# Design review: a minibinder against a DUF3846 domain-containing protein

The target was a DUF3846 domain-containing protein from Bacillota, and the sequence used may represent only one domain of it.

Target sequence: MSEKINVLLIEPGKYPKQIEIEDTLEAMQETVGGYIEEYMPFDDEVAIVCNEEGKMNGAELNRAIYSNDKEILDIIAGKFFIAYAPIESESFLSMPKDLMKKYEDKFRYPERFYQTDKGIEAKAYKPISKDMER

The starting design was a 66-residue minibinder: SAVEDAVEYFENVARQYLAGDPEELRYHVSRLRARIERLARKGASDEELHEFAIRMAEKFRERFGQ

This is the structural model for those sequences.
């Protein structure tokens, strides 16, 4: 009797995708491909759920998380998703439509990461569509 | 620290129900920690962090104590 929730999936090199997953540890682990880490860097009550071992396992760098001042706070490796997480709720919930759209826009474009003299920089890009090849 | 004390309080409660399931325990503790750290960044006092951990532990008991 697992309930399903609507979350925002973010994969390296791809546009974000709204998906439906079961609200279970197993489904979340399958979605991110490993053990789960939760991260709440935003003012909205949404959580990033990512693979806690992604960087150690050499997963592809996915997206940078930025401060309000546009500084990189963190770089997430591998697939992650965003779920609605009211601060006092013991469960993740479906993303409300307004937050779903907000975070789709925030993470719309995949990023490439470059080592520079000043550290790692990120640059957004529009992926080449492969819809016709699938 | 107040963050670590609050997390430890919750973890001790959760372990009473999830000692045999370390992945599930780790999941719930990680979730609580993320919330505590967010509250601290937004200026919550030490007392507010502790009270939050108590409330979340009570909700946890209600869910897993049936």
């Amino acid at each position: 009797m697992s309930e399903k929730i609507n979350v925002l999936l973010i994969e390296p090199g791809k546009y974000p995708k709204q998906i439906e997953i079961e609200d279970t540890l197993e489904a979340m682990q399958e979605t991110v491909g490993g053990y789960i880490e939760e991260y709440m860097p935003f003012d909205d009550e949404v959580a990033i759920v990512c693979n806690e071992e992604g960087k150690m396992n050499g997963a592809e760098l996915n997206r940078a998380i930025y401060s309000n001042d546009k500084e990189i706070l963190d770089i997430i490796a591998g697939k992650f998703f965003i779920a609605y997480a009211p601060i006092e709720s013991e469960s993740f919930l479906s993303m409300p439509k307004d937050l779903m759209k907000k975070y789709e826009d925030k993470f719309r474009y995949p990023e490439r990461f470059y080592q520079t003299d000043k550290g790692i920089e990120a640059k957004a890009y529009k992926p080449i569509s492969k819809d016709m090849e699938r | 620290s107040a963050v670590e004390d609050a997390v430890e309080y919750f973890e001790n409660v959760a372990r009473q129900y999830l000692a045999g399931d370390p992945e599930e325990l780790r999941y719930h503790v990680s979730r609580l920690r993320a919330r505590i750290e967010r509250l601290a960044r937004k200026g919550a006092s030490d007392e507010e962090l502790h009270e939050f951990a108590i409330r979340m532990a009570e909700k946890f008991r209600e869910r897993f104590g049936q």

The site on the target consisted largely of loops, along with helix and strand residues. It mixed acidic side chains, including Glu38, Asp43, Glu52, Glu88 and Glu90, with hydrophobic ones such as Leu25, Met28, Met40, Ile87 and Phe92. The binder faced it with helices 2 and 3.

The structures were predicted and the binding outcomes computed from them, so nothing here was measured. All mutations were in the binder, and each mutant was made from, and compared with, the best design so far.

## 1. p.Arg55Lys

With p.Arg55Lys in helix 3, predicted binding was unchanged. Lysine kept the positive charge and the salt bridge to target Glu88, and also packed against that residue. Binder Phe52 lost its packing on the same glutamate and binder Lys59 its salt bridge, without evident cost. The starting design was retained.

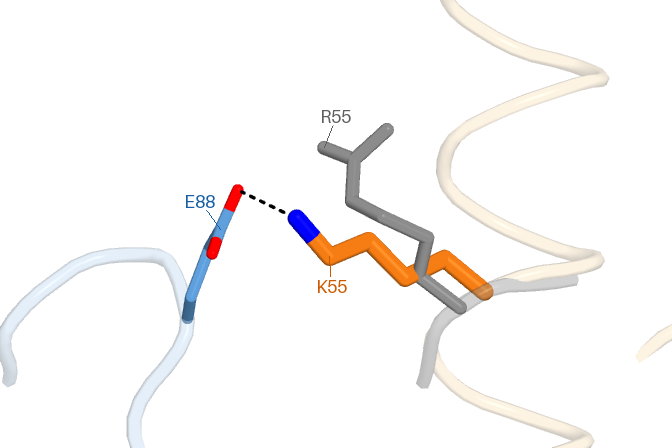
Close-up of p.Arg55Lys with target Glu88, showing the old side chain in gray, the new one in orange and the target in blue. Only one of the repeated predictions is pictured each time, with dashes for its possible hydrogen bonds; the text follows the consensus of the predictions, so the two can differ.

## 2. p.Lys42Arg + p.Arg63Lys

The pair p.Lys42Arg + p.Arg63Lys left predicted binding unchanged. In helix 2, arginine preserved the salt bridge to target Asp43. In helix 3, Arg63 had rested against target Glu90, whereas lysine only grazed target Glu90 and Ser91. Both swaps conserved charge, and neither was kept.

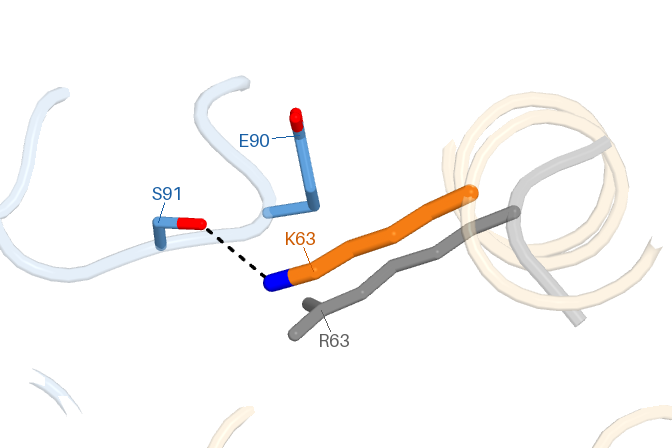
Close-up of p.Arg63Lys with target Glu90 and Ser91.

## 3. p.Lys59Tyr

The helix 3 mutant p.Lys59Tyr was expected to be a weaker binder and was dropped. Lysine had made a salt bridge with target Glu88 and a hydrogen bond to its backbone. The mutant could not be placed reliably on the target, leaving its contacts unknown. A bulky, neutral ring may have been a poor substitute for a flexible cation beside this acidic loop.

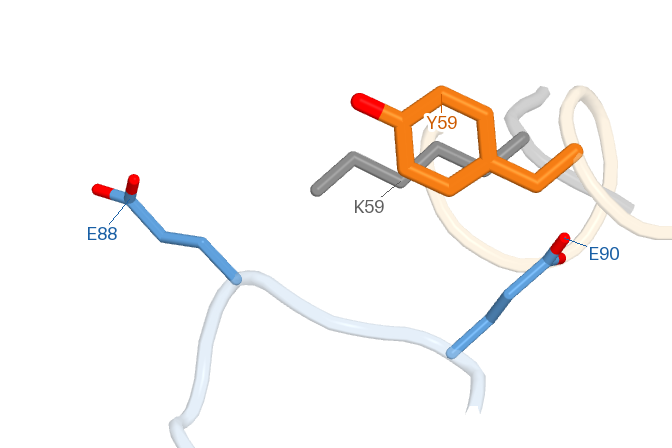
Close-up of p.Lys59Tyr with target Glu88 and Glu90.

## 4. p.Phe52Lys

Predicted binding was reduced by p.Phe52Lys in helix 3, so the starting design stayed. Phenylalanine had packed against target Ile87 and Glu88, but the mutant's modelled position was too uncertain to compare contacts. The result suggested that hydrophobic packing mattered more here than an extra positive charge.

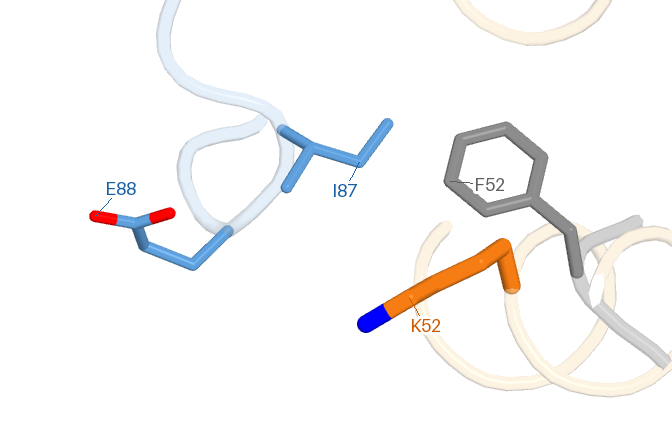
Close-up of p.Phe52Lys with target Ile87 and Glu88.

## 5. p.Glu24Leu

With p.Glu24Leu in helix 2, predicted binding was greatly improved, and this became the best design so far. Glutamate had only brushed target Leu25, and leucine made no consistent target contact.

Elsewhere, binder Glu23 exchanged its hydrogen bond to target Tyr35 for one to target Gln29 and gained packing on target Leu25. Binder Arg35 lost its salt bridge to target Glu38 but hydrogen-bonded to the backbone of target Ile87, while binder Phe52 stopped packing on target Glu88. These shifts did not readily explain so large a gain. Removing a negative charge near an acidic target, or stabilizing the helix, may have contributed.

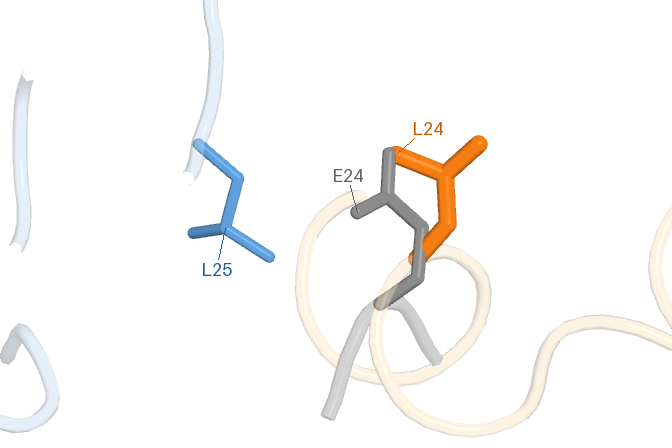
Close-up of p.Glu24Leu with target Leu25.

## 6. p.Ser30Ile

Adding p.Ser30Ile in helix 2 made predicted binding stronger, and it was carried forward with p.Glu24Leu. Serine had scarcely reached target Glu38, whereas isoleucine packed against it. Binder Arg26 gained a hydrogen bond to the backbone of target Ile36 and a salt bridge to target Glu37, although binder Glu23 lost its contacts with target Leu25 and Gln29. The larger, branched side chain plausibly filled space against the target's strand.

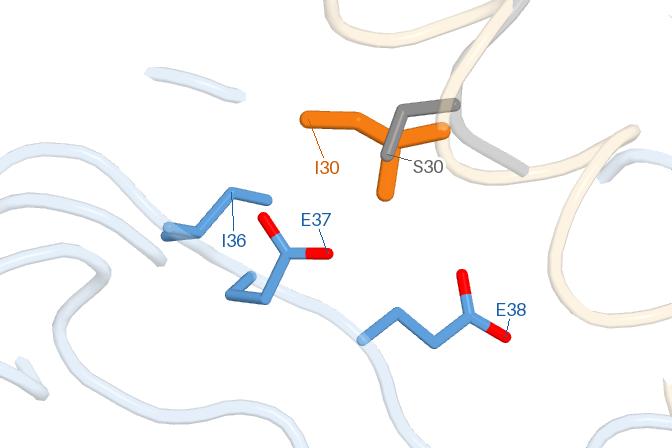
Close-up of p.Ser30Ile with target Ile36, Glu37 and Glu38.

## 7. p.Ile36Val + p.Phe60Ala

Predicted binding was unchanged after p.Ile36Val + p.Phe60Ala, in helices 2 and 3 respectively. Neither original residue had a persistent target contact, nor did valine, and alanine only skimmed target Glu90. Binder Glu23 gained packing on target Leu25 and binder Lys59 on target Glu90, while binder Arg26 lost its salt bridge to target Glu37. The pair was not kept.

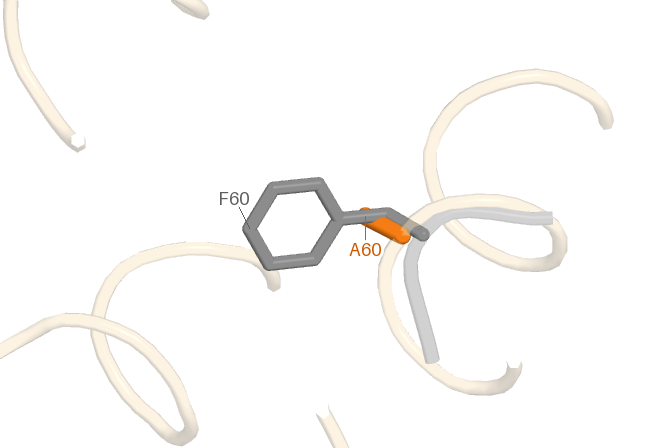
Close-up of p.Phe60Ala, with no target residue near enough to be drawn.

## 8. p.Arg31Lys + p.Arg38Tyr

The double mutant p.Arg31Lys + p.Arg38Tyr, both in helix 2, was expected to be a stronger binder and became the best design so far. Binder Arg38 had packed on target Met40 and hydrogen-bonded to the target backbone at Phe42 and Asp43. Tyrosine kept the bond to Asp43 and lay against a broader target patch of Met40, Asp43, Glu45 and Ile87.

Binder Lys31 retained arginine's packing on target Phe92 and its bond to the backbone of target Glu90, but lost the contacts with target Glu38 and Ser89. Binder Arg35 gained packing on target Ala85 and traded its bond to the target backbone at Ile87 for bonds at Pro86 and Ser91. Binder Tyr27 stopped packing on target Phe92.

The ring's broader packing was one plausible reason for the gain, but neither mutation was tested alone, so the credit belonged to the pair.

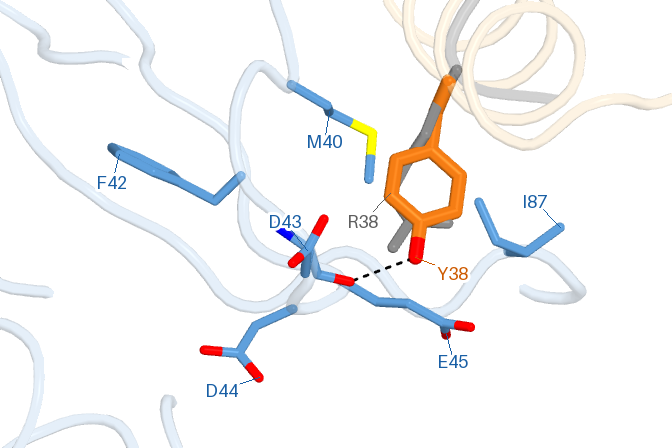
Close-up of p.Arg38Tyr with target Met40, Phe42, Asp43, Asp44, Glu45 and Ile87.

## 9. p.Arg26Lys

The helix 2 mutation p.Arg26Lys left predicted binding unchanged and was not adopted. Lysine held the salt bridge to target Glu52 but lost the one to target Glu37 and the hydrogen bond to the backbone of target Ile36. Arginine's wider network therefore appeared dispensable.

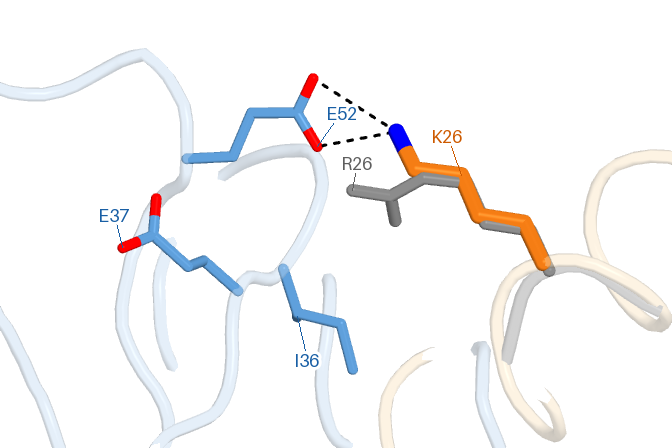
Close-up of p.Arg26Lys with target Ile36, Glu37 and Glu52.

## 10. p.Phe52Leu

For p.Phe52Leu in helix 3, predicted binding was about the same. Leucine packed against target Ile87 as phenylalanine had, although binder Arg41 lost its salt bridge to target Asp43. Taken with p.Phe52Lys, this suggested that the position needed a hydrophobic side chain, though not necessarily a ring. Phenylalanine was retained.

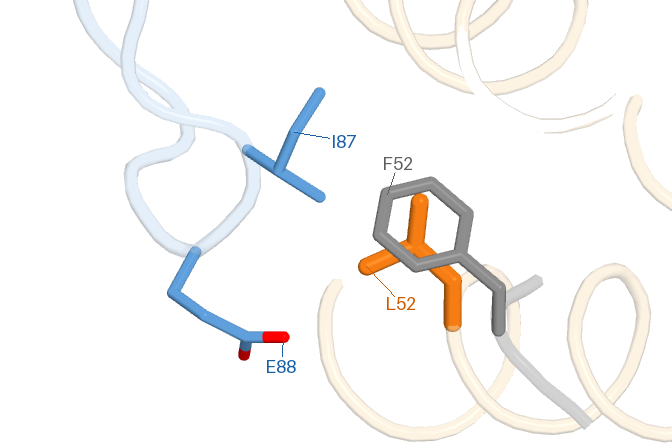
Close-up of p.Phe52Leu with target Ile87 and Glu88.

## 11. p.Met56Lys

Introducing p.Met56Lys into helix 3 left predicted binding unchanged. Methionine had packed on target Glu88 and Glu90. Lysine still lay against target Glu90, formed a salt bridge with it, and hydrogen-bonded to the target backbone at Ile87 and Glu88. Binder Arg63 lost its own bridge to target Glu90, so one charge pair may simply have replaced another. The mutation was not kept.

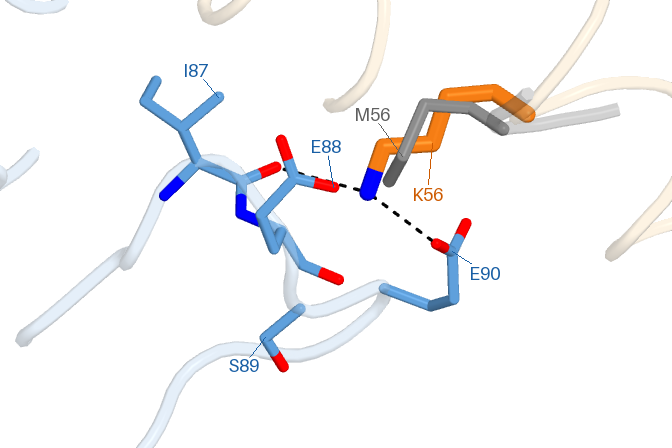
Close-up of p.Met56Lys with target Ile87, Glu88, Ser89 and Glu90.

## 12. p.Lys42Met

The helix 2 mutant p.Lys42Met was expected to bind about as well as the best design so far. Neutral methionine gave up the salt bridge to target Asp43 and hardly touched that residue, suggesting that the bridge contributed little. Lysine stayed.

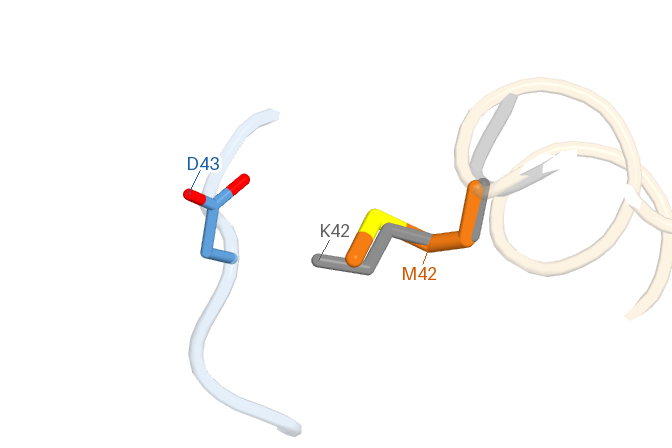
Close-up of p.Lys42Met with target Asp43.

## 13. p.Arg35Lys

Predicted binding was unchanged by p.Arg35Lys in helix 2. Lysine preserved the packing on target Ala85 and Ile87 and the hydrogen bonds to the target backbone at Pro86 and Ser89, losing the one at Ser91. Binder Ile30 gained packing on target Glu37, and binder Lys31 on target Glu38. Either long, basic side chain seemed to suit this loop, and arginine remained.

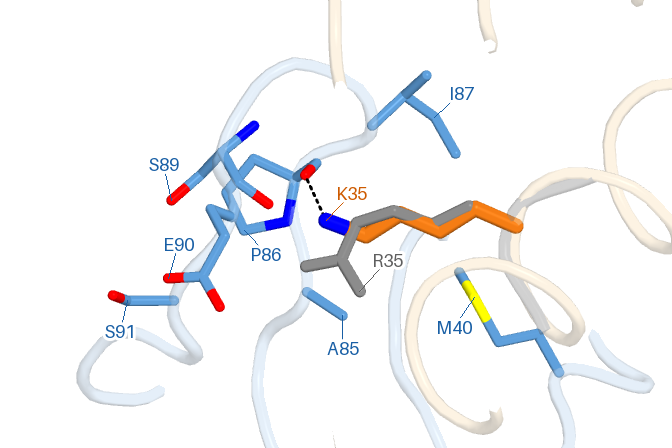
Close-up of p.Arg35Lys with target Met40, Ala85, Pro86, Ile87, Ser89, Glu90 and Ser91.

## 14. p.Arg41Lys

With p.Arg41Lys in helix 2, predicted binding held steady. Lysine kept the hydrogen bonds to the target backbone at Met40 and Phe42, and replaced packing on target Pro41 with a bond to its backbone. The salt bridge to target Asp43 disappeared without apparent penalty. The mutation was not carried forward.

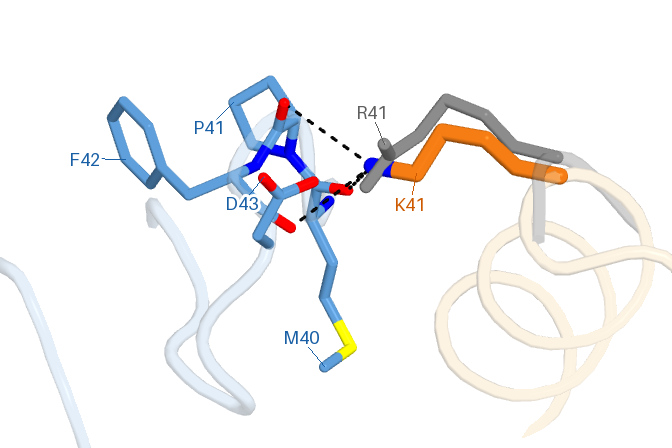
Close-up of p.Arg41Lys with target Met40, Pro41, Phe42 and Asp43.

## 15. p.Met56Tyr

The helix 3 mutation p.Met56Tyr made no appreciable difference to predicted binding and was set aside. Tyrosine kept the packing on target Glu90 but not on target Glu88. Binder Tyr27 gained contact with target Phe92, and binder Ile30 with target Glu37, so the ring seemed to fit without adding a net benefit.

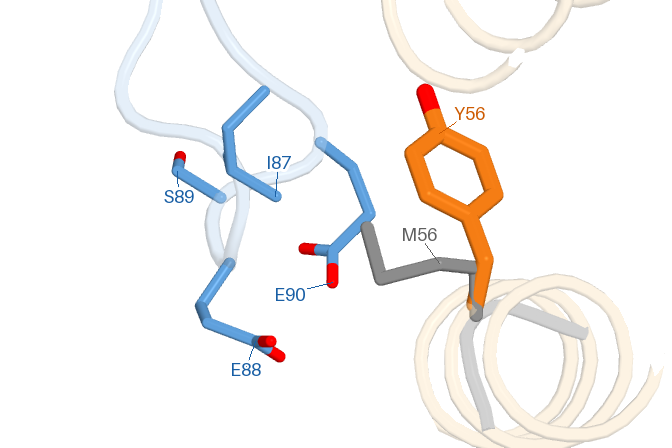
Close-up of p.Met56Tyr with target Ile87, Glu88, Ser89 and Glu90.

## 16. p.Arg63Asn

After p.Arg63Asn in helix 3, predicted binding was unchanged. Arginine had made a salt bridge to target Glu90 and a hydrogen bond to target Ser91, while the shorter, neutral asparagine only hydrogen-bonded to target Glu90. A charge appeared optional here, though arginine was retained.

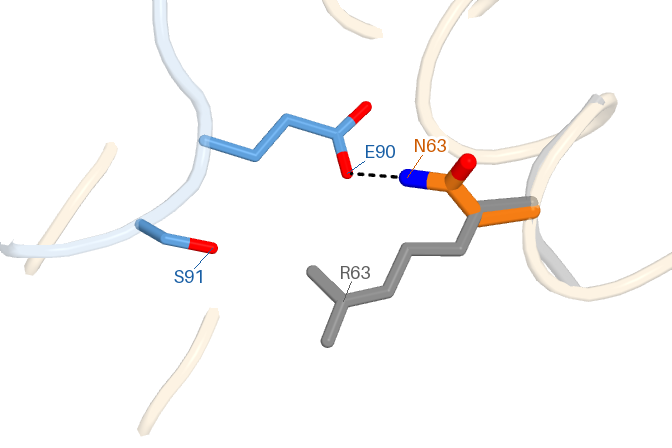
Close-up of p.Arg63Asn with target Glu90 and Ser91.

## 17. p.Met56Asn

The helix 3 mutant p.Met56Asn was expected to be neither a stronger nor a weaker binder, and was not kept. Asparagine lost methionine's packing on target Glu88 and Glu90, making only marginal contact with the latter. Since lysine and tyrosine were also tolerated, this position probably contributed little.

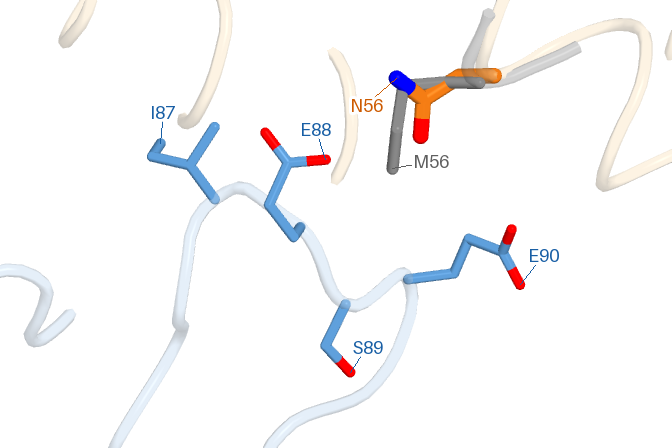
Close-up of p.Met56Asn with target Ile87, Glu88, Ser89 and Glu90.

## The final design and the target's preferences

The best design overall was mutant 8, which carried p.Glu24Leu + p.Ser30Ile + p.Arg31Lys + p.Arg38Tyr. Its predicted binding was far stronger than that of the starting design, and its interface was modelled with confidence.

Final sequence: SAVEDAVEYFENVARQYLAGDPELLRYHVIKLRARIEYLARKGASDEELHEFAIRMAEKFRERFGQ

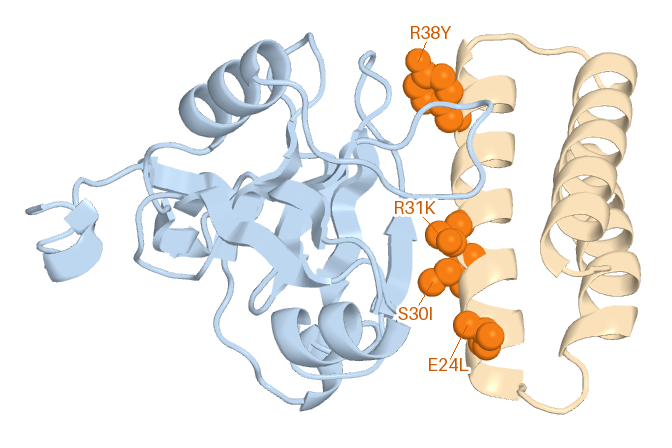
The whole final complex, with the target in pale blue, the binder in pale orange and the side chains that differ from the start as orange spheres.

Binder helix 2 carried most of the modelled interface. The predictions favored leucine over glutamate at position 24, despite its lack of a steady contact, and isoleucine over serine at 30, which finally rested against target Ile36. They also favored Lys31 together with Tyr38, whose ring spanned target Met40 and Ile87. Binder positions 26, 35 and 41 accepted either arginine or lysine, reaching the target's carboxylates or backbone. Binder Glu23, Tyr27, Ala34 and Leu39 supplied further packing but were never varied.

On binder helix 3, the predictions favored a hydrophobic residue at 52 against target Ile87, and lysine at 59 beside target Glu88. Lysine at 52 and tyrosine at 59 were the substitutions to avoid, whereas positions 42, 56 and 63 tolerated changes in charge. Overall, the predictions favored hydrophobic packing surrounded by flexible basic side chains, and an individual salt bridge was a poor guide to improvement, even on this acidic site.